# Substitutions in a minibinder against a cyanobacterial M22 peptidase

The starting design is a 64-residue minibinder that lays two helices across a mostly helical surface of its target, peptidase M22 (glycoprotease) from Cyanophyceae.

Starting design: MSSEEKLFEFVFELMSEHKGDYEDYEEMEEEPILILRTVATALGLPFDAEKFKKMFVEKIKSEQ

Target: MTTSFALALHTTTTKLELAIAEINQNSDRNSQIYNIHKQQSWELGRELSVQLHGCLNMFVGDIPWSDFAFLAIATGIGSFTGTRIGIVVARTLGEQLNIPVYGINCEEIIARSQQFQPNLLLGESLLAIAYDQWQDGIYPSWQNALPLYEA

Predicted starting complex, target first:
Amino acid sequence: MTTSFALALHTTTTKLELAIAEINQNSDRNSQIYNIHKQQSWELGRELSVQLHGCLNMFVGDIPWSDFAFLAIATGIGSFTGTRIGIVVARTLGEQLNIPVYGINCEEIIARSQQFQPNLLLGESLLAIAYDQWQDGIYPSWQNALPLYEA
Amino acid sequence: MSSEEKLFEFVFELMSEHKGDYEDYEEMEEEPILILRTVATALGLPFDAEKFKKMFVEKIKSEQ
Repeated sequence: MTTSFALALHTTTTKLELAIAEINQNSDRNSQIYNIHKQQSWELGRELSVQLHGCLNMFVGDIPWSDFAFLAIATGIGSFTGTRIGIVVARTLGEQLNIPVYGINCEEIIARSQQFQPNLLLGESLLAIAYDQWQDGIYPSWQNALPLYEA
Repeated sequence: MSSEEKLFEFVFELMSEHKGDYEDYEEMEEEPILILRTVATALGLPFDAEKFKKMFVEKIKSEQ
């Protein structure tokens, strides 16, 4: 049994939304078990950028960052400052950890959330979209996780 | 270069890619520090806010 983790960061609104999935590879090697390990939403308003480091640290807790297999980040369109800070954090972590970074636009994330009743939280939705691509063998580098700003 | 200096250079380079998104230099200065705090704290790397602020100011002046 090999356990790895994935992190989604959604920072484009007044809420900070984080999700961690646990990915377990069974002994038969033909199956993986994906489940949401934890997820949380904070209503931070203008405090999002200042509070991000503390919230992220507490949220990740004792999970070693080296156990993360990929990151997912919401690329916008949304809050200019929140989107920029989240994108740069995710790209920097991806580079430092040498793992894929999935940039997913907010329209896709909302659409995924709305496929469920009740709607999934945005962090979980973002993570699920990234996991689908990861399972398909698509591994974008941090360089490809680019923001979508207002035109 | 030390590990913290390499992290600074990387973050500065990324912020430079987004500089057309900024309205003034104070906004640019504050955001890199927040980013560096988040990443350095997460990865257990050194974080010295005053050192990073000095490096940022010096870097901006050298690129004008």

On binder helix 1, F10 rests against target T92, E95 and W142, and E17 forms a salt bridge with target R91. Helix 2 pairs with target R84, covers I85, V88 and V89, and ends beside W65.

Every structure and shift in binding here comes from computation, not experiment. Each variant is built from, and compared with, the best design so far, called the parent.

## Variant 1

What follows from F to I at position 10 and H to Y at position 18? Predicted affinity falls. Binder Y18 adds a contact with target V88, but I10 loses target W142 and only grazes T92 and E95. That thinner packing may outweigh the addition.

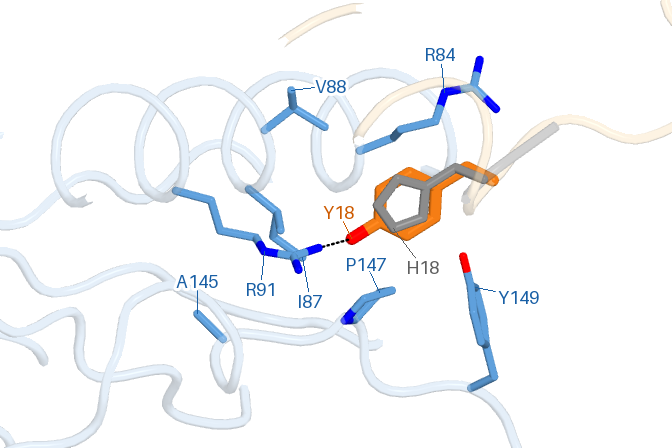
H to Y at position 18, with the old side chain gray, the new one orange, and target residues including R84, V88 and P147 blue. Here and below, any dashes link polar atoms that lie close in one sampled model; the text counts only contacts that most of the models share.

## Variant 2

What about H to N at position 18 and D to A at position 21? Predicted binding is about the same, and the parent stays. Binder N18 trades target R84 and P147 for Y149, while A21 meets target F80. These exchanges may cancel.

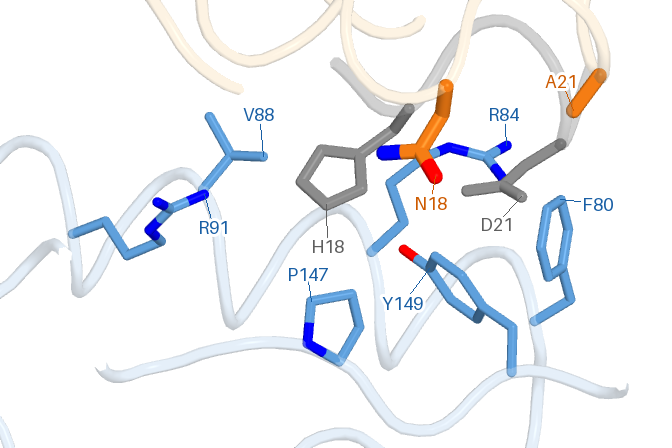
H to N at position 18 and D to A at position 21, near target F80, R84 and Y149.

## Variant 3

How do Y to F at position 22 and I to L at position 35 fare? They bring a large predicted loss. In the parent, Y22 lies against target R84, and I35 against target I85, V88 and V89. Both substitutions look conservative, yet the variant cannot be placed reliably, leaving the cause unclear.

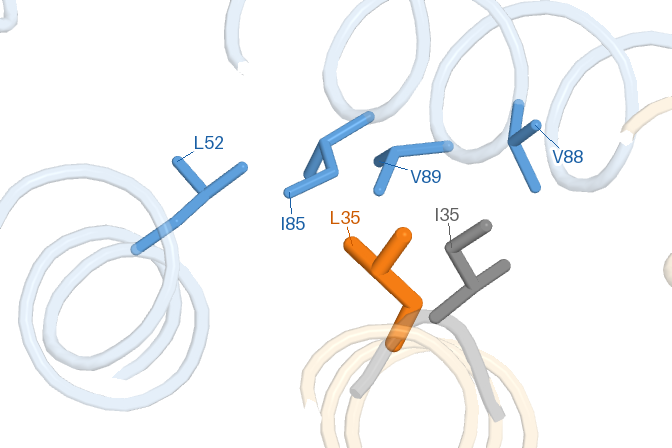
I to L at position 35, beside target I85, V88 and V89.

## Variant 4

What happens with L to N at position 7 and E to Y at position 31? Predicted affinity falls sharply. Binder N7 gains a hydrogen bond to target Q96. Binder Y31 touches target T81 and I85 but, being uncharged, gives up the salt bridge to R84, a plausible cost.

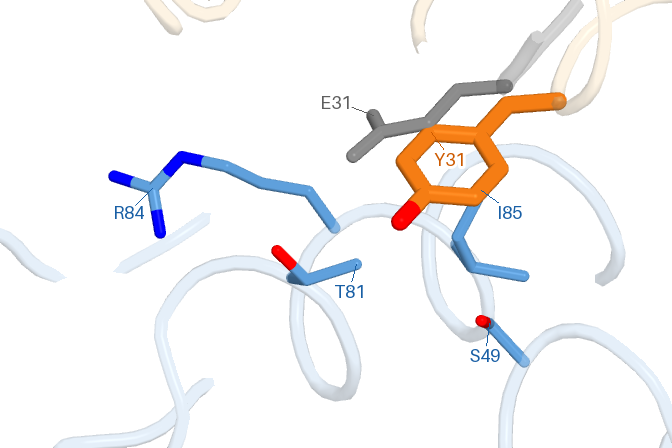
E to Y at position 31, with target T81, R84 and I85.

## Variant 5

What do T to H at position 41 and A to F at position 42 do? They are predicted to weaken binding greatly. The parent's T41 touches target N57, and its A42 sits against target W65, hydrogen-bonding to it through the backbone. Two rings may crowd this spot, though no dependable model of the complex emerges.

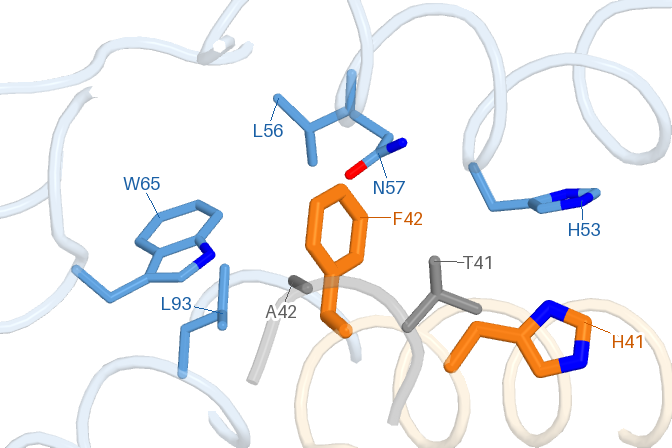
T to H at position 41 and A to F at position 42, near target N57 and W65.

## Variant 6

How does the design respond to F to H at position 10 and D to M at position 21? It becomes a poorer predicted binder. Its H10 keeps phenylalanine's partners and M21 leans on target R84, so the contacts offer little explanation. Polar histidine may suit target W142 less well.

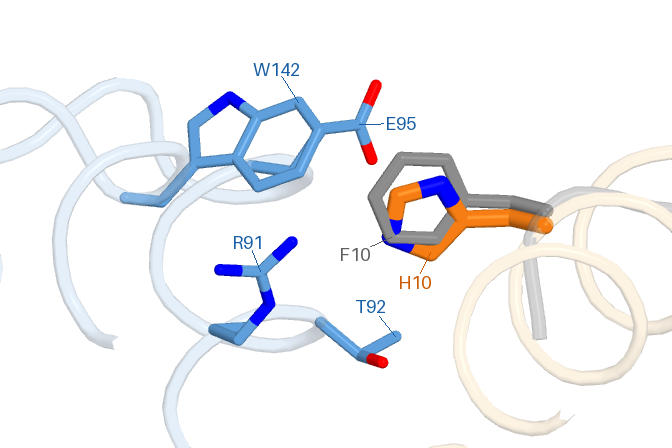
F to H at position 10, facing target T92, E95 and W142.

## Variant 7

What comes of F to L at position 10 and T to L at position 41? The result is a predicted loss. Binder L41 adds target H53, but L10 misses target W142, and binder L43 parts from target W65. Losing both tryptophan contacts may contribute.

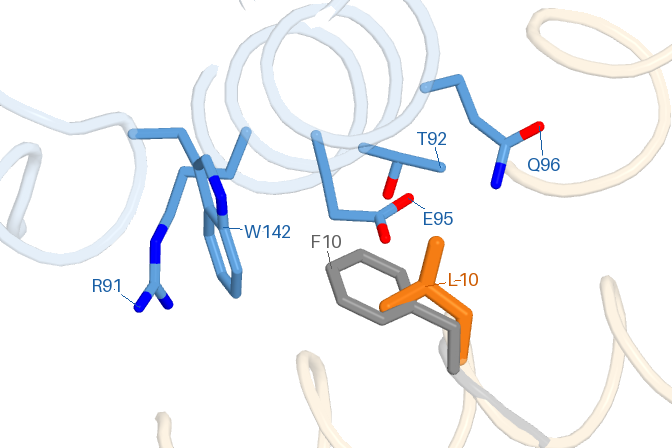
F to L at position 10, with target T92, E95 and W142.

## Variant 8

What about E to Q at position 31 and R to Y at position 37? Predicted affinity falls. Binder Q31 hydrogen-bonds to target H53 and the S49 backbone, while Y37 loses arginine's packing against target H53, and neighboring contacts rearrange. As in variant 4, the lost salt bridge from position 31 to target R84 may be responsible.

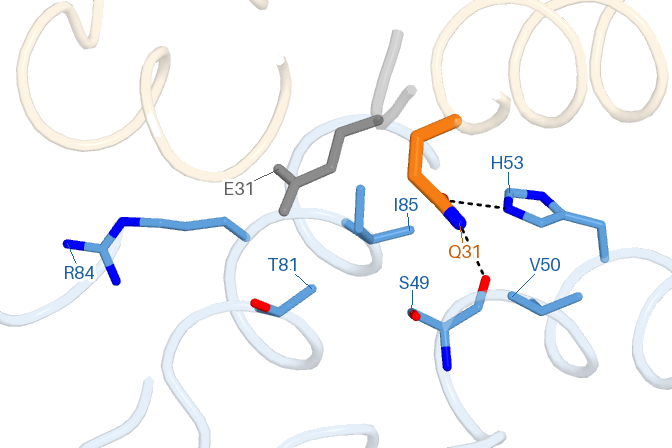
E to Q at position 31, among target S49, H53, R84 and I85.

## Variant 9

How do L to I at position 7 and F to L at position 10 combine? They are predicted to weaken binding. Binder I7 packs more fully against target Q96, but L10 again misses target W142 and binder L43 leaves target W65, echoing variant 7.

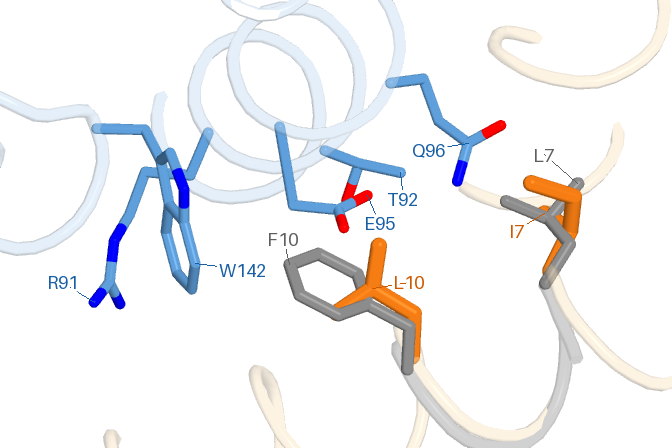
L to I at position 7 and F to L at position 10, near target T92, Q96 and W142.

## Variant 10

What follows from L to R at position 34 and L to K at position 43? This is a much poorer predicted binder. Its R34 trades target S49 for H53. Its K43 hydrogen-bonds to the target Q96 backbone but abandons W65, L93 and L97, a nonpolar cluster that probably accommodates a charge badly.

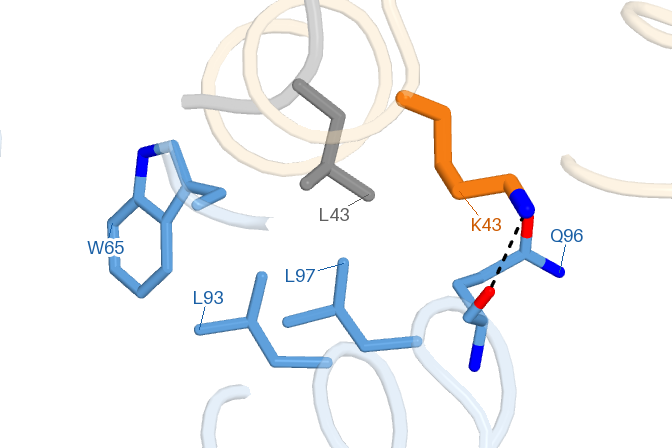
L to K at position 43, beside target W65, L93, Q96 and L97.

## Variant 11

What happens with H to F at position 18 and D to E at position 21? Predicted affinity rises, making this the new parent. Binder F18 keeps target R84 and P147 and adds Y149. Where binder D21 only brushes target R84 and Y149, E21, one carbon longer, makes a salt bridge with the first and a hydrogen bond with the second. Either substitution could supply the gain.

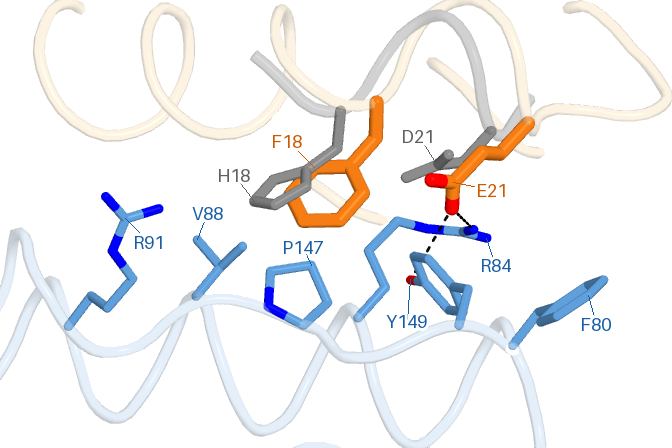
H to F at position 18 and D to E at position 21, with target R84, P147 and Y149.

## Variant 12

How do F to L at position 10 and A to P at position 42 fare? Predicted affinity holds roughly level, and neither is kept. Binder L10 loses target W142 and binder L43 loses target W65, but P42 touches both target W65 and L93, perhaps compensating.

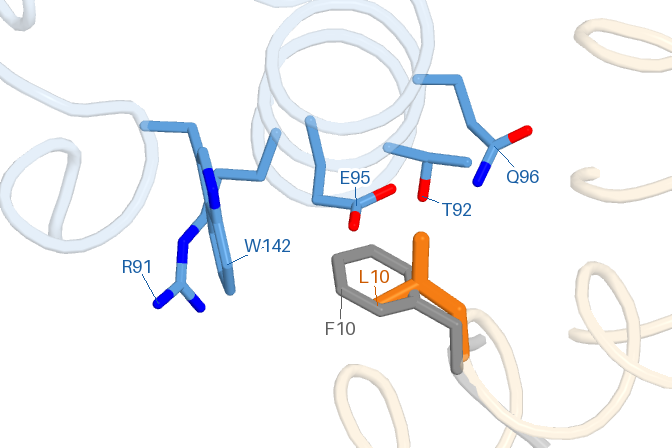
F to L at position 10, opposite target T92, E95 and W142.

## Variant 13

What do L to Y at position 7 and T to E at position 38 do? They produce a steep predicted loss, with no trustworthy placement on the target. The parent's L7 is peripheral, whereas its T38 nestles against target H53 and V89. A longer, charged glutamate may fit badly there, though tyrosine could also interfere.

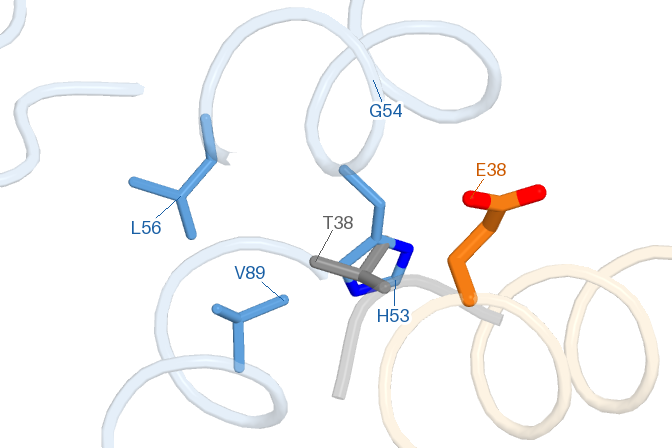
T to E at position 38, near target H53, L56 and V89.

## Variant 14

What comes of L to I at position 7 and F to H at position 10? Predicted affinity falls a long way. Binder I7 meets target Q96 and H10 retains phenylalanine's partners. The cost may lie elsewhere: binder E21 loses its hydrogen bond to target Y149, while binder V39 and L43 lose target L93 and W65, respectively.

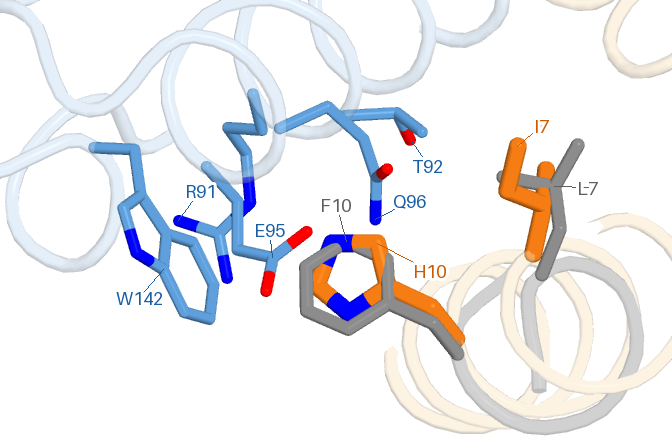
L to I at position 7 and F to H at position 10, beside target T92, Q96 and W142.

## Variant 15

What about E to K at position 29 and L to D at position 34? There is a predicted gain, and both carry forward. Position 29 makes no lasting target contact either way. Binder D34 hydrogen-bonds to target S49, which leucine's side chain cannot do, and binder T38 gains a hydrogen bond to the target H53 backbone. These may outweigh binder E21 losing target Y149.

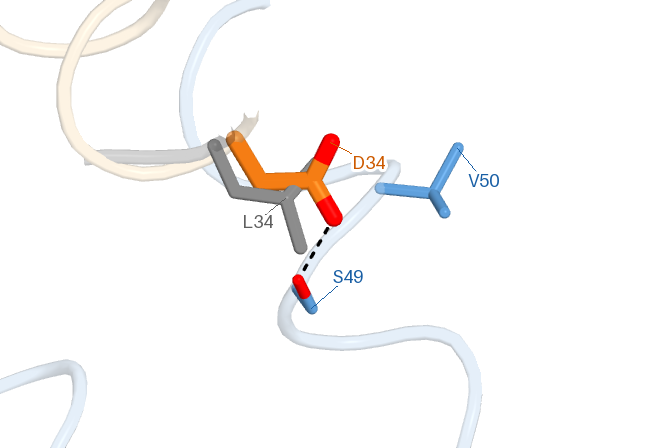
L to D at position 34, next to target S49 and V50.

## Variant 16

How do F to L at position 10 and P to V at position 32 combine? They are predicted to strengthen binding, and this becomes the parent. Here binder L10 keeps target T92, E95 and W142, and binder L7 settles against target Q96, although binder I35 loses target I85. Neither residue at position 32 steadily touches the target. Removing proline from within helix 2 may adjust the fold to suit L10, but no variant tests that alone.

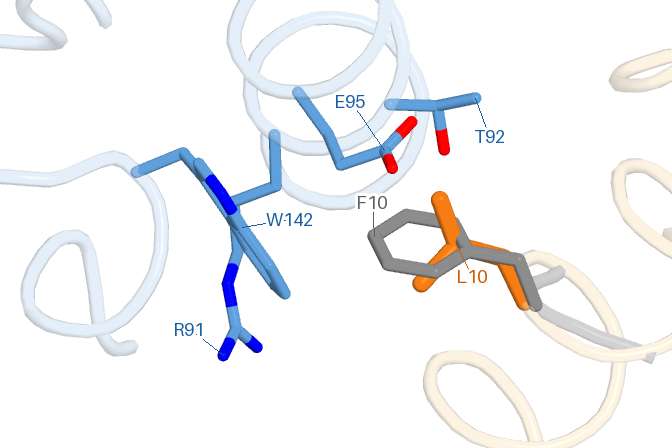
F to L at position 10, with target R91, T92, E95 and W142.

## Variant 17

What follows from A to P at position 42 and F to M at position 52? Predicted binding hardly changes, so the parent stays. Binder P42 adds target L93 but, lacking a backbone NH, loses the hydrogen bond to target W65. Position 52 stays off the interface, and contacts gained and lost elsewhere may balance.

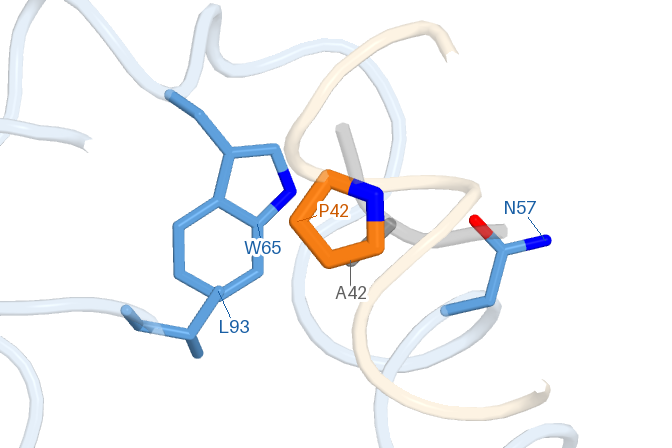
A to P at position 42, near target N57, W65 and L93.

## The final design

Variant 16 is the best overall, a far better predicted binder than the start. It carries L10, F18, E21, K29, V32 and D34.

Final sequence: MSSEEKLFELVFELMSEFKGEYEDYEEMKEEVIDILRTVATALGLPFDAEKFKKMFVEKIKSEQ

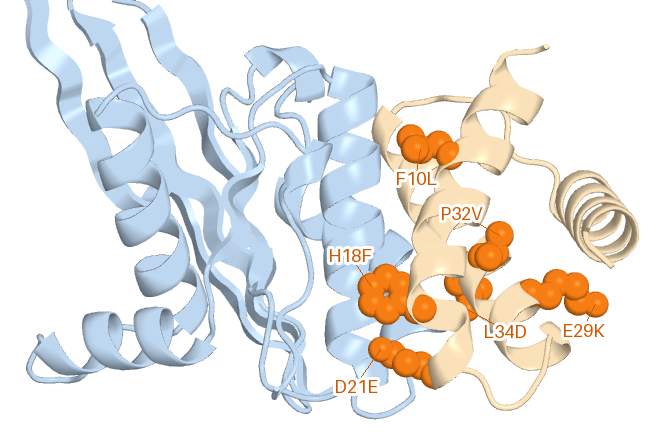
The final complex, with the target pale blue, the binder pale orange and the substituted side chains as orange spheres.

## What this target wants

Because substitutions come in pairs, individual preferences are inferences. On binder helix 1, the predictions favor a nonpolar residue at position 10 that reaches target W142; whether leucine does so depends on the surrounding design. Around target R84, they favor binder F18 with E21, and retaining Y22 and a negative charge at position 31.

On helix 2, they favor aspartate at position 34 to hydrogen-bond with target S49, I35 and compact T38 over target V89, and a small residue at position 42 with nonpolar L43 beside target W65. They disfavor variants with histidine or isoleucine at position 10, a neutral position 31, aromatic rings at both 41 and 42, or a charge at 38 or 43.